Client: The target is an HTH cro/C1-type domain-containing protein from Bacteroidota, possibly just one domain of it: MKNDKAIKAFGQRVRDLRNSLLLSQEQLANSADIPLSQVGRIERGEVNVTISTIYALSKALNTPIDKLLPLVD

The starting binder is a nanobody, numbered sequentially along its chain: QVQLVETGGGLVQPGGSLKLSCAASGSISSLDVLGWYRQAPGKQRELVATMLSDGLTMSEDSVKGRFTISRDNAKNTVYLQMNSLKPEDTAVYYCNAKLYGYEIIDYWGQGTQVTVSS

Structure prediction before any mutation:
Amino acid sequence: MKNDKAIKAFGQRVRDLRNSLLLSQEQLANSADIPLSQVGRIERGEVNVTISTIYALSKALNTPIDKLLPLVD
Amino acid sequence: QVQLVETGGGLVQPGGSLKLSCAASGSISSLDVLGWYRQAPGKQRELVATMLSDGLTMSEDSVKGRFTISRDNAKNTVYLQMNSLKPEDTAVYYCNAKLYGYEIIDYWGQGTQVTVSS
């Protein structure tokens, strides 16, 4: 069962954090060890990411998990 | 609202060191991320280093091993220790702080010039 609101909100949050740090998608992809195309799909809300990906993004964005996950209804 | 003021910039020879300071108008312990950015002439502003409230840091590859971000919560001050300076480190250096809510709130200083030249 997918929560489309959460997936889109997460993608937007990742994009906002990356932009706030002035990182390119390629820089984030390399730091998180994620394919560049996958970073783009995550940010557009096209991927229901795994827990492992959430931890990788938390480290790559230097952002605690509770601040990486957005609030959704 | 937080105001940030950078000091410590100047002219230095290659191989030299500088320590930048960023004084905050409020408690820096309540901020989610502290950071330093730089903008060289004709280039876009880029990330140099960040520090989370728990002390975990991240640095741009080109400065790893040479630059260290630190803080003194009692003085509400963020530092950037820059060692082994190179001409390509010449830039205006900006202090940044972030609060994470529904939106990311960024606070920026006005910048301090660092020039590395013989």
């Amino acid at each position: 069962m997918k929560n489309d609101k959460a997936i889109k909100a997460f993608g937007q949050r990742v994009r906002d954090l990356r932009n706030s740090l002035l990182l390119s998608q390629e820089q984030l992809a390399n730091s998180a060890d994620i394919p560049l195309s996958q970073v783009g799909r995550i940010e557009r809300g096209e991927v229901n990411v795994t827990i492992s990906t959430i931890y990788a993004l938390s480290k790559a964005l230097n952002t605690p998990i509770d601040k990486l996950l957005p609030l959704v209804d | 609202q937080v105001q940030l003021v950078e000091t410590g910039g100047g002219l230095v020879q290659p191989g030299g060191s500088l320590k930048l300071s960023c004084a905050a108008s409020g408690s820096i312990s309540s901020l989610d991320v502290l950071g330093w950015y730089r903008q060289a002439p004709g280039k876009q502003r880029e990330l140099v280093a960040t520090m989370l409230s728990d002390g975990l840091t991240m640095s741009e590859d080109s400065v790893k091993g040479r630059f260290t971000i630190s803080r003194d919560n009692a003085k509400n001050t963020v530092y950037l220790q820059m060692n082994s300076l190179k001409p390509e480190d010449t830039a205006v250096y900006y202090c940044n702080a972030k609060l994470y809510g529904y939106e990311i709130i960024d606070y920026w200083g006005q910048g301090t010039q660092v020039t590395v030249s013989s």

Where does it sit?

Consultant: The modelled site includes the target's helical R13, D16, L17, S20, L21 and K67, and its loop residues L22, N62, T63 and P64. The nanobody's CDR3 lies over the R13 to S20 stretch, CDR2 meets N62, and framework Y37 and R45 cover L22. All structures and outcomes here are computed rather than measured, with each effect based on a structure prediction model's score for the interface. Every variant is compared with the parent, the best design up to that point.

Client: In CDR2, L52 packs against the target's N62 and P64. What does L52→Y do?

Consultant: It is predicted to bind more weakly, and the model cannot place it with confidence. The ring may be too bulky for that spot.

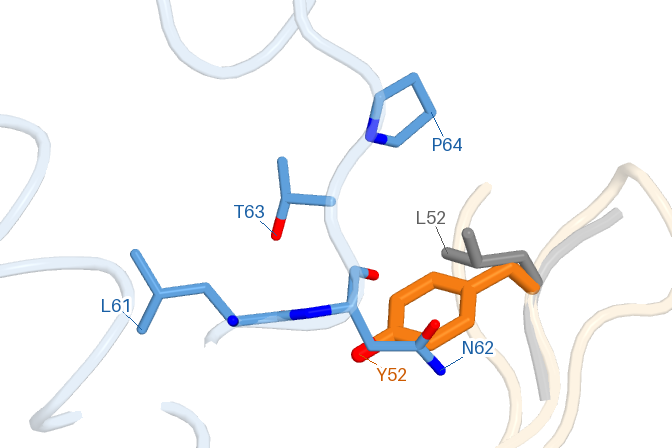
L52→Y laid onto the parent's pose near N62 and P64, with the old side chain gray, the new one orange and target residues blue. Only one of the repeated predictions is pictured each time, with dashes for its possible hydrogen bonds; the text goes by what most predictions agree on, which may be fewer bonds.

Client: And Y100→L in CDR3? The tyrosine touches the target's L17, T63 and K67.

Consultant: That is a far better predicted binder and becomes the parent. L100 keeps L17 and K67 and adds a backbone hydrogen bond to R13. The binder's D32 gains a salt bridge with K67, and its K98 reaches L21. A compact hydrophobic side chain probably lets the loop settle more snugly.

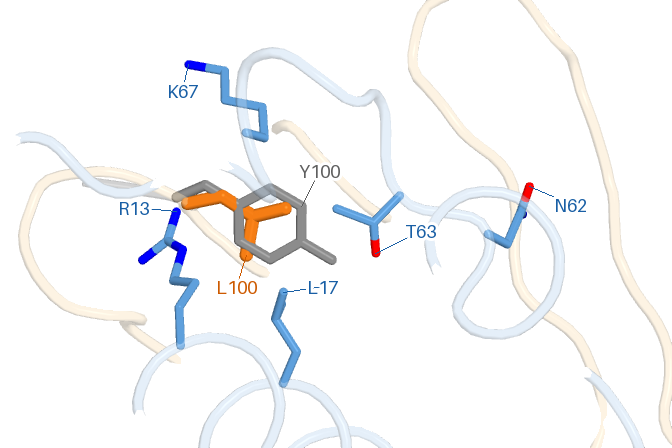
Y100→L with the target's R13, L17, T63 and K67.

Client: What about M58→R, where the CDR2 methionine rests on the target's N62?

Consultant: It is far inferior by the score. No reliable pose emerges, so there are no contacts to explain why.

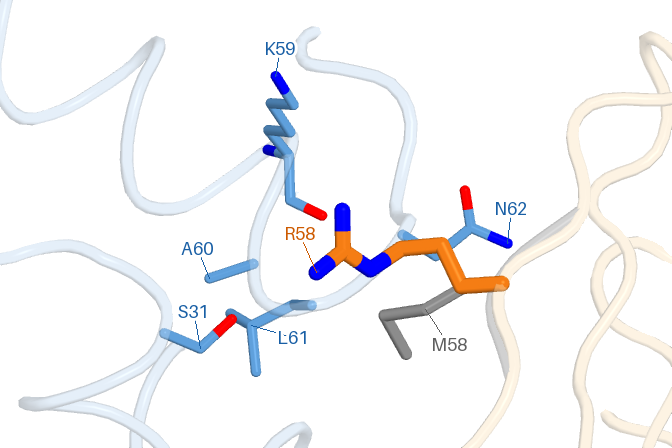
M58→R laid onto the parent's pose near S31, K59 and N62.

Client: Take D32→N/L56→F/L100→R. D32 in CDR1 pairs with the target's K67, L56's backbone bonds to N62, and L100 contacts R13, L17 and K67.

Consultant: This variant is predicted to bind worse. The pose changes: N32 has no steady partner, F56 lies against R13 and K67, and R100 touches Q12 and forms a salt bridge with D16. Losing the K67 charge pair and the leucine's packing may both matter.

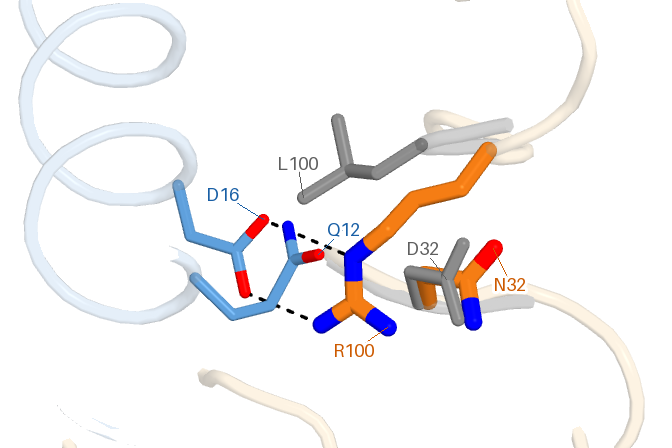
L100→R and D32→N, with the parent laid onto the new pose and the target's Q12 and D16 drawn.

Client: How does L52→N fare, in place of the leucine against N62 and P64?

Consultant: It is about level by the score, so the parent stays. N52 keeps both contacts and hydrogen bonds to N62, while the binder's D32 packs against K67. The polar bond may simply offset lost hydrophobic contact.

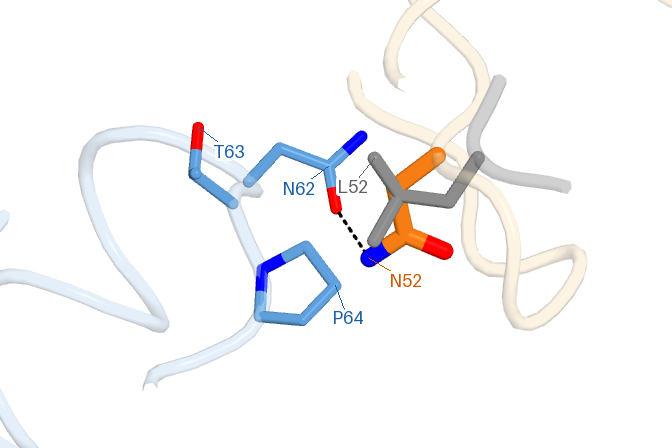
L52→N with the target's N62, T63 and P64.

Client: Y102 in CDR3 only grazes the target's R13 and L71. What of Y102→R?

Consultant: It is predicted to bind more tightly and is carried forward. R102 hydrogen bonds to the backbone of L71, so its long, flexible side chain seems to reach a partner the ring hardly uses.

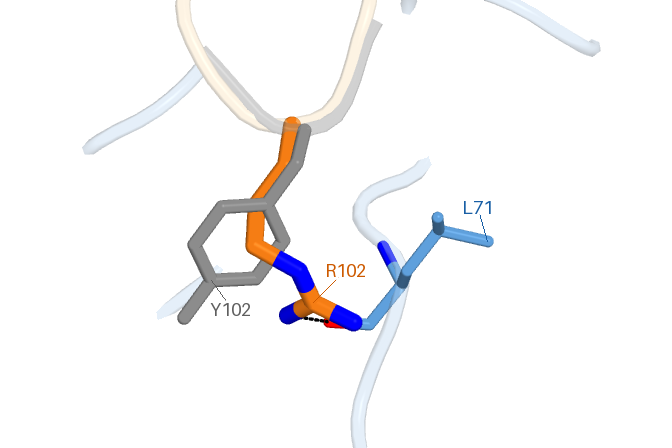
Y102→R with the target's L71.

Client: And L56→F/G101→F? Both old residues bond through their backbones, L56 to the target's N62 and G101 to R13.

Consultant: The pair makes a poorer predicted binder. F56 scarcely meets N62. F101 keeps its bond, and the binder's R102 gains a backbone bond to R13 while L100 loses one. The rings appear to add bulk without useful packing.

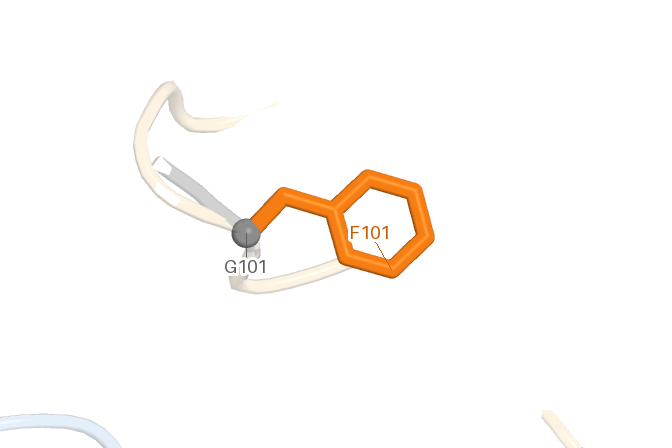
G101→F, with no target residue near enough to draw.

Client: Suppose L52→N/L56→V, changing the leucine on N62 and P64 and the one whose backbone bonds to N62.

Consultant: That is expected to be a stronger binder, and it is the new parent. N52 adds its hydrogen bond to N62, V56 keeps the backbone bond, and the binder's D32 packs against K67. Since L52→N alone is neutral in an earlier parent, the valine or the combination may be responsible.

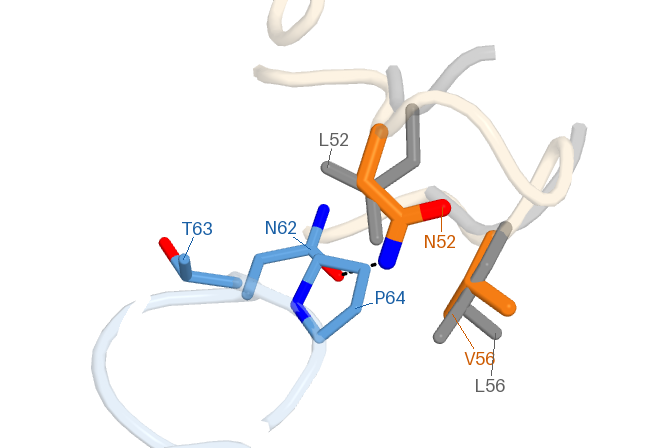
L52→N and L56→V with the target's N62, T63 and P64.

Client: What happens with M58→F/G101→R? M58 lies on the target's N62, and G101 has its backbone bond to R13.

Consultant: It is predicted to bind far more weakly. Both contacts survive, but R101 brings positive charge close to the target's K67. The binder also loses L100's bond to R13, R102's packing against L71 and D106's bond to S20. Repulsion could be unsettling CDR3, though the phenylalanine may contribute.

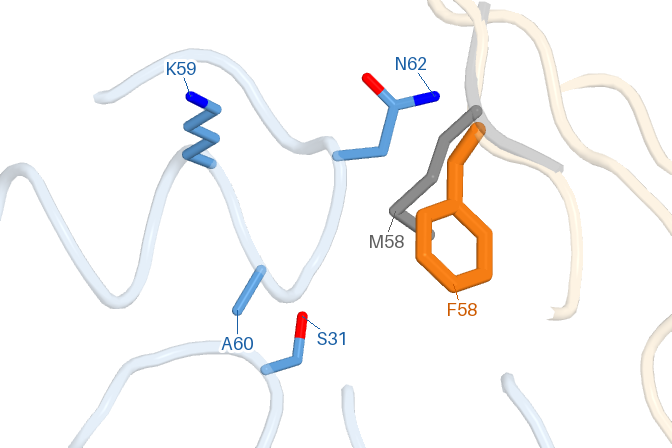
M58→F with the target's S31, K59, A60 and N62.

Client: T57 in CDR2 just brushes the target's N62. Does T57→I matter?

Consultant: Predicted binding is essentially unchanged. Isoleucine makes the same faint contact.

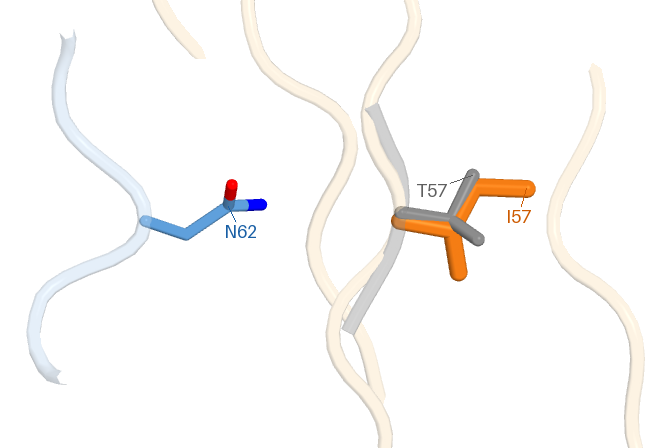
T57→I with the target's N62.

Client: And T57→V, at that same light contact?

Consultant: It too is comparable to the parent by the score. Valine hardly reaches N62, which suggests this side chain contributes little.

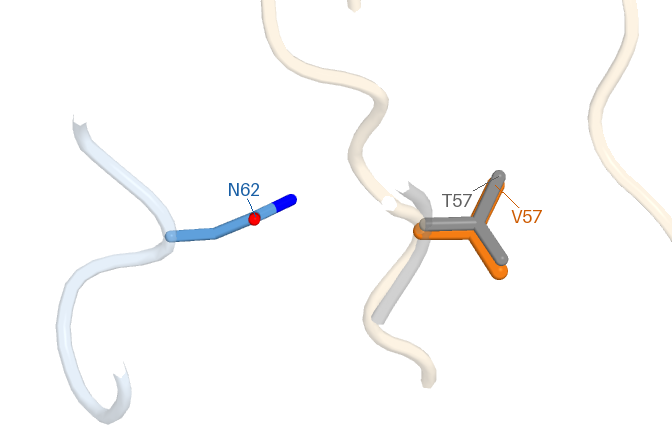
T57→V with the target's N62.

Client: What about D54→S? That CDR2 aspartate skims the target's P64.

Consultant: It is predicted to bind about as well, and the parent stands. S54 has no steady contact, but there is apparently little to lose here.

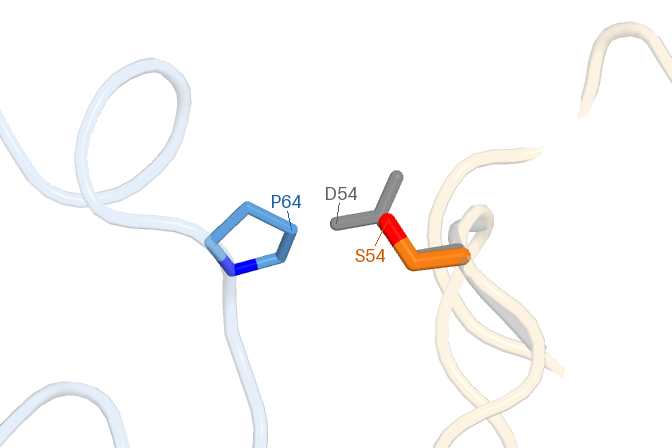
D54→S with the target's P64.

Client: Consider G101→S/D106→S in CDR3. G101's backbone bonds to the target's R13, and D106 hydrogen bonds to S20.

Consultant: The variant is an equivalent predicted binder and is not kept. S101 retains the backbone bond, while S106 only brushes S20. The binder's K98 loses a bond to S20 and L100 its bond to R13, so those seem dispensable in this setting.

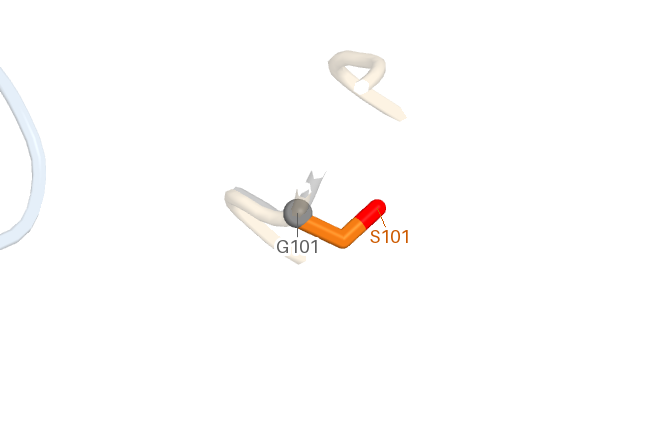
G101→S, with no target residue within drawing range.

Client: How about V33→N/M58→R/D106→S? V33 in CDR1 has no steady contact, M58 rests on the target's N62, and D106 bonds to S20.

Consultant: It is superior by the score and takes over as parent. N33 lightly touches L21 and N62, and R58 packs against N62 and hydrogen bonds to the target's S31. S106 leaves S20, and the binder's K98 loses a bond there. The S31 bond may help, but M58→R alone is far inferior in an earlier parent, so its effect seems to depend on the surrounding residues. No single edit can take the credit.

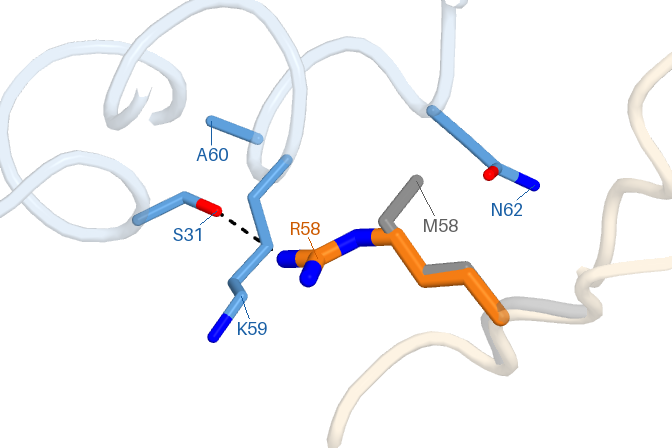
M58→R with the target's S31, K59, A60 and N62.

Client: I104 in CDR3 packs against the target's D16 and L17. What does I104→L give?

Consultant: A weaker binder is expected. L104 keeps both contacts and adds S20, but the binder's L100 trades its bond to R13 for packing, and framework L47 loses the target's L23. Isoleucine's branching near the backbone may hold the loop in a more suitable shape.

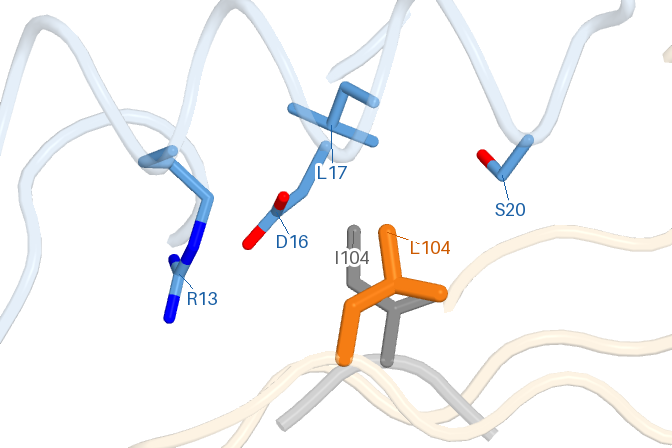
I104→L with the target's R13, D16, L17 and S20.

Client: And L100→K/R102→Y? L100 contacts the target's R13, L17 and K67, while R102 now lies against L71 and forms a salt bridge with D73.

Consultant: That is a far poorer predicted binder, with no trustworthy pose. Lysine would put positive charge near R13 and K67, and tyrosine cannot make the salt bridge. Either could contribute.

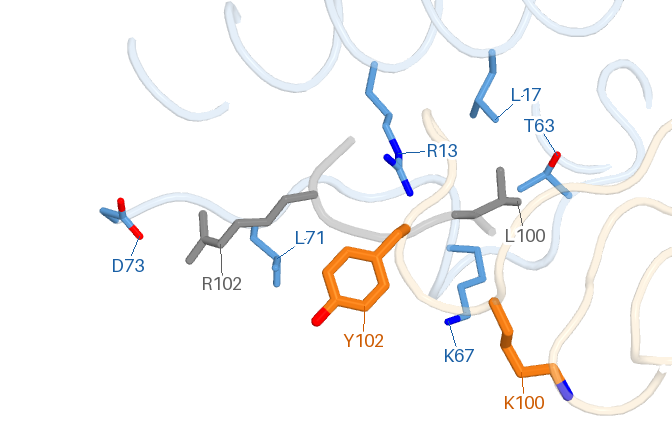
L100→K and R102→Y laid onto the parent's pose near R13, L17, K67, L71 and D73.

Client: What of L100→G, at that same position among R13, L17 and K67?

Consultant: It is inferior by the score. G100 merely grazes R13. The binder's K98 loses L21, although its L47 picks up L21 and I104 reaches S20. The leucine probably fills space that glycine leaves empty.

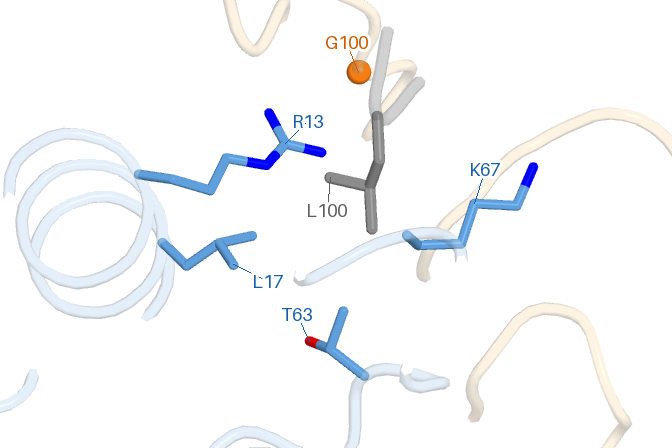
L100→G with the target's R13, L17, T63 and K67.

Client: Take T57→S/R58→Y/I104→T. T57 brushes the target's N62, R58 contacts S31 and N62, and I104 covers D16 and L17.

Consultant: It is predicted to bind much worse. S57 and Y58 hardly touch N62, the S31 bond is gone, and T104 keeps only D16. The binder's Y37 gains a bond to the S20 backbone, but L47 loses L23 and L100 its bond to R13. Given the tolerance seen at 57, the other two edits are likelier causes.

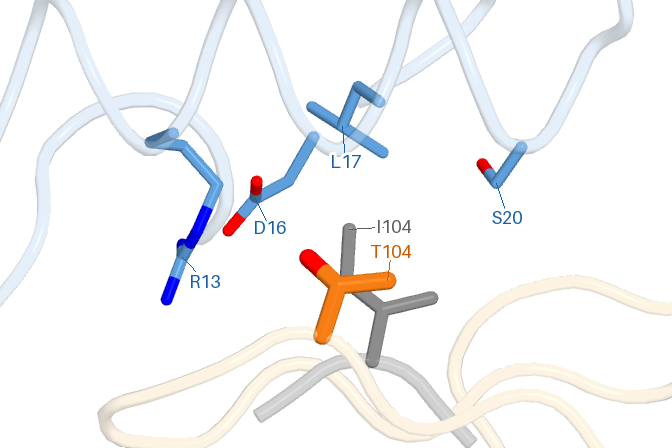
I104→T with the target's R13, D16, L17 and S20.

Client: And D32→W/M51→Q? D32 packs and pairs with the target's K67, and M51 in CDR2 skims N62.

Consultant: This one is expected to be a weaker binder. W32 finds no steady contact, and Q51 stays marginal. The binder's D54 and I104 gain P64 and S20 respectively, while K98 loses L21. The missing salt bridge is a plausible cause, though it is not isolated.

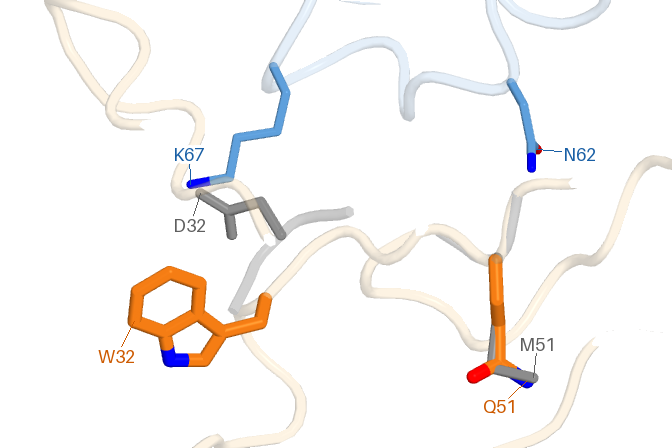
D32→W and M51→Q with the target's N62 and K67.

Client: Which design comes out best overall?

Consultant: The one carrying V33→N/L52→N/L56→V/M58→R/Y100→L/Y102→R/D106→S. It is predicted to bind far more tightly than the start, with a confidently modelled interface.

Its sequence is: QVQLVETGGGLVQPGGSLKLSCAASGSISSLDNLGWYRQAPGKQRELVATMNSDGVTRSEDSVKGRFTISRDNAKNTVYLQMNSLKPEDTAVYYCNAKLLGREIISYWGQGTQVTVSS

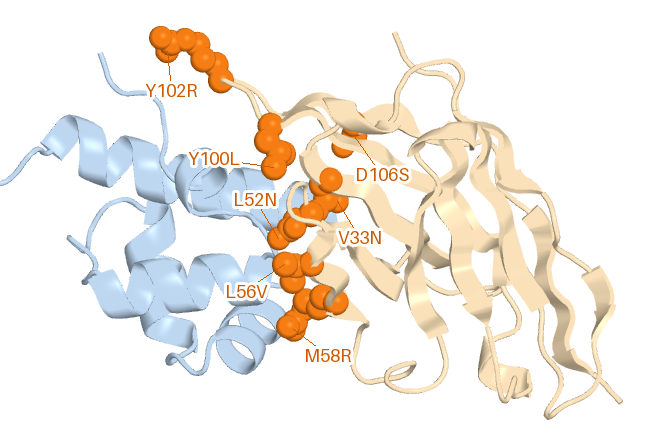
The whole final complex, target pale blue and binder pale orange, with side chains that differ from the start as orange spheres.

Client: So what does this target want from a binder?

Consultant: The predictions favor hydrophobic CDR3 side chains of the right shape over the target's L17: leucine at 100, the clearest single gain, and isoleucine at 104. Around these they favor complementary charges, with the binder's D32 facing K67 and R102 reaching L71 and D73.

The target's N62 takes hydrogen bonds from the binder's T50, N52 and the V56 backbone. R58 reaches S31, but is favored only in combination. The binder's K98 holds S20 and L21, the backbones at 100 and 101 bond to R13, and framework Y37, R45 and L47 cover L21 to L23. Positions 54 and 57 tolerate the edits tried.

The predictions disfavor tyrosine at 52, tyrosine or glycine at 100, and leucine at 104. On evidence from combined edits only, they also argue against positive charge at 100 or 101, aromatic rings at 56, 58 or 101, and giving up the aspartate at 32.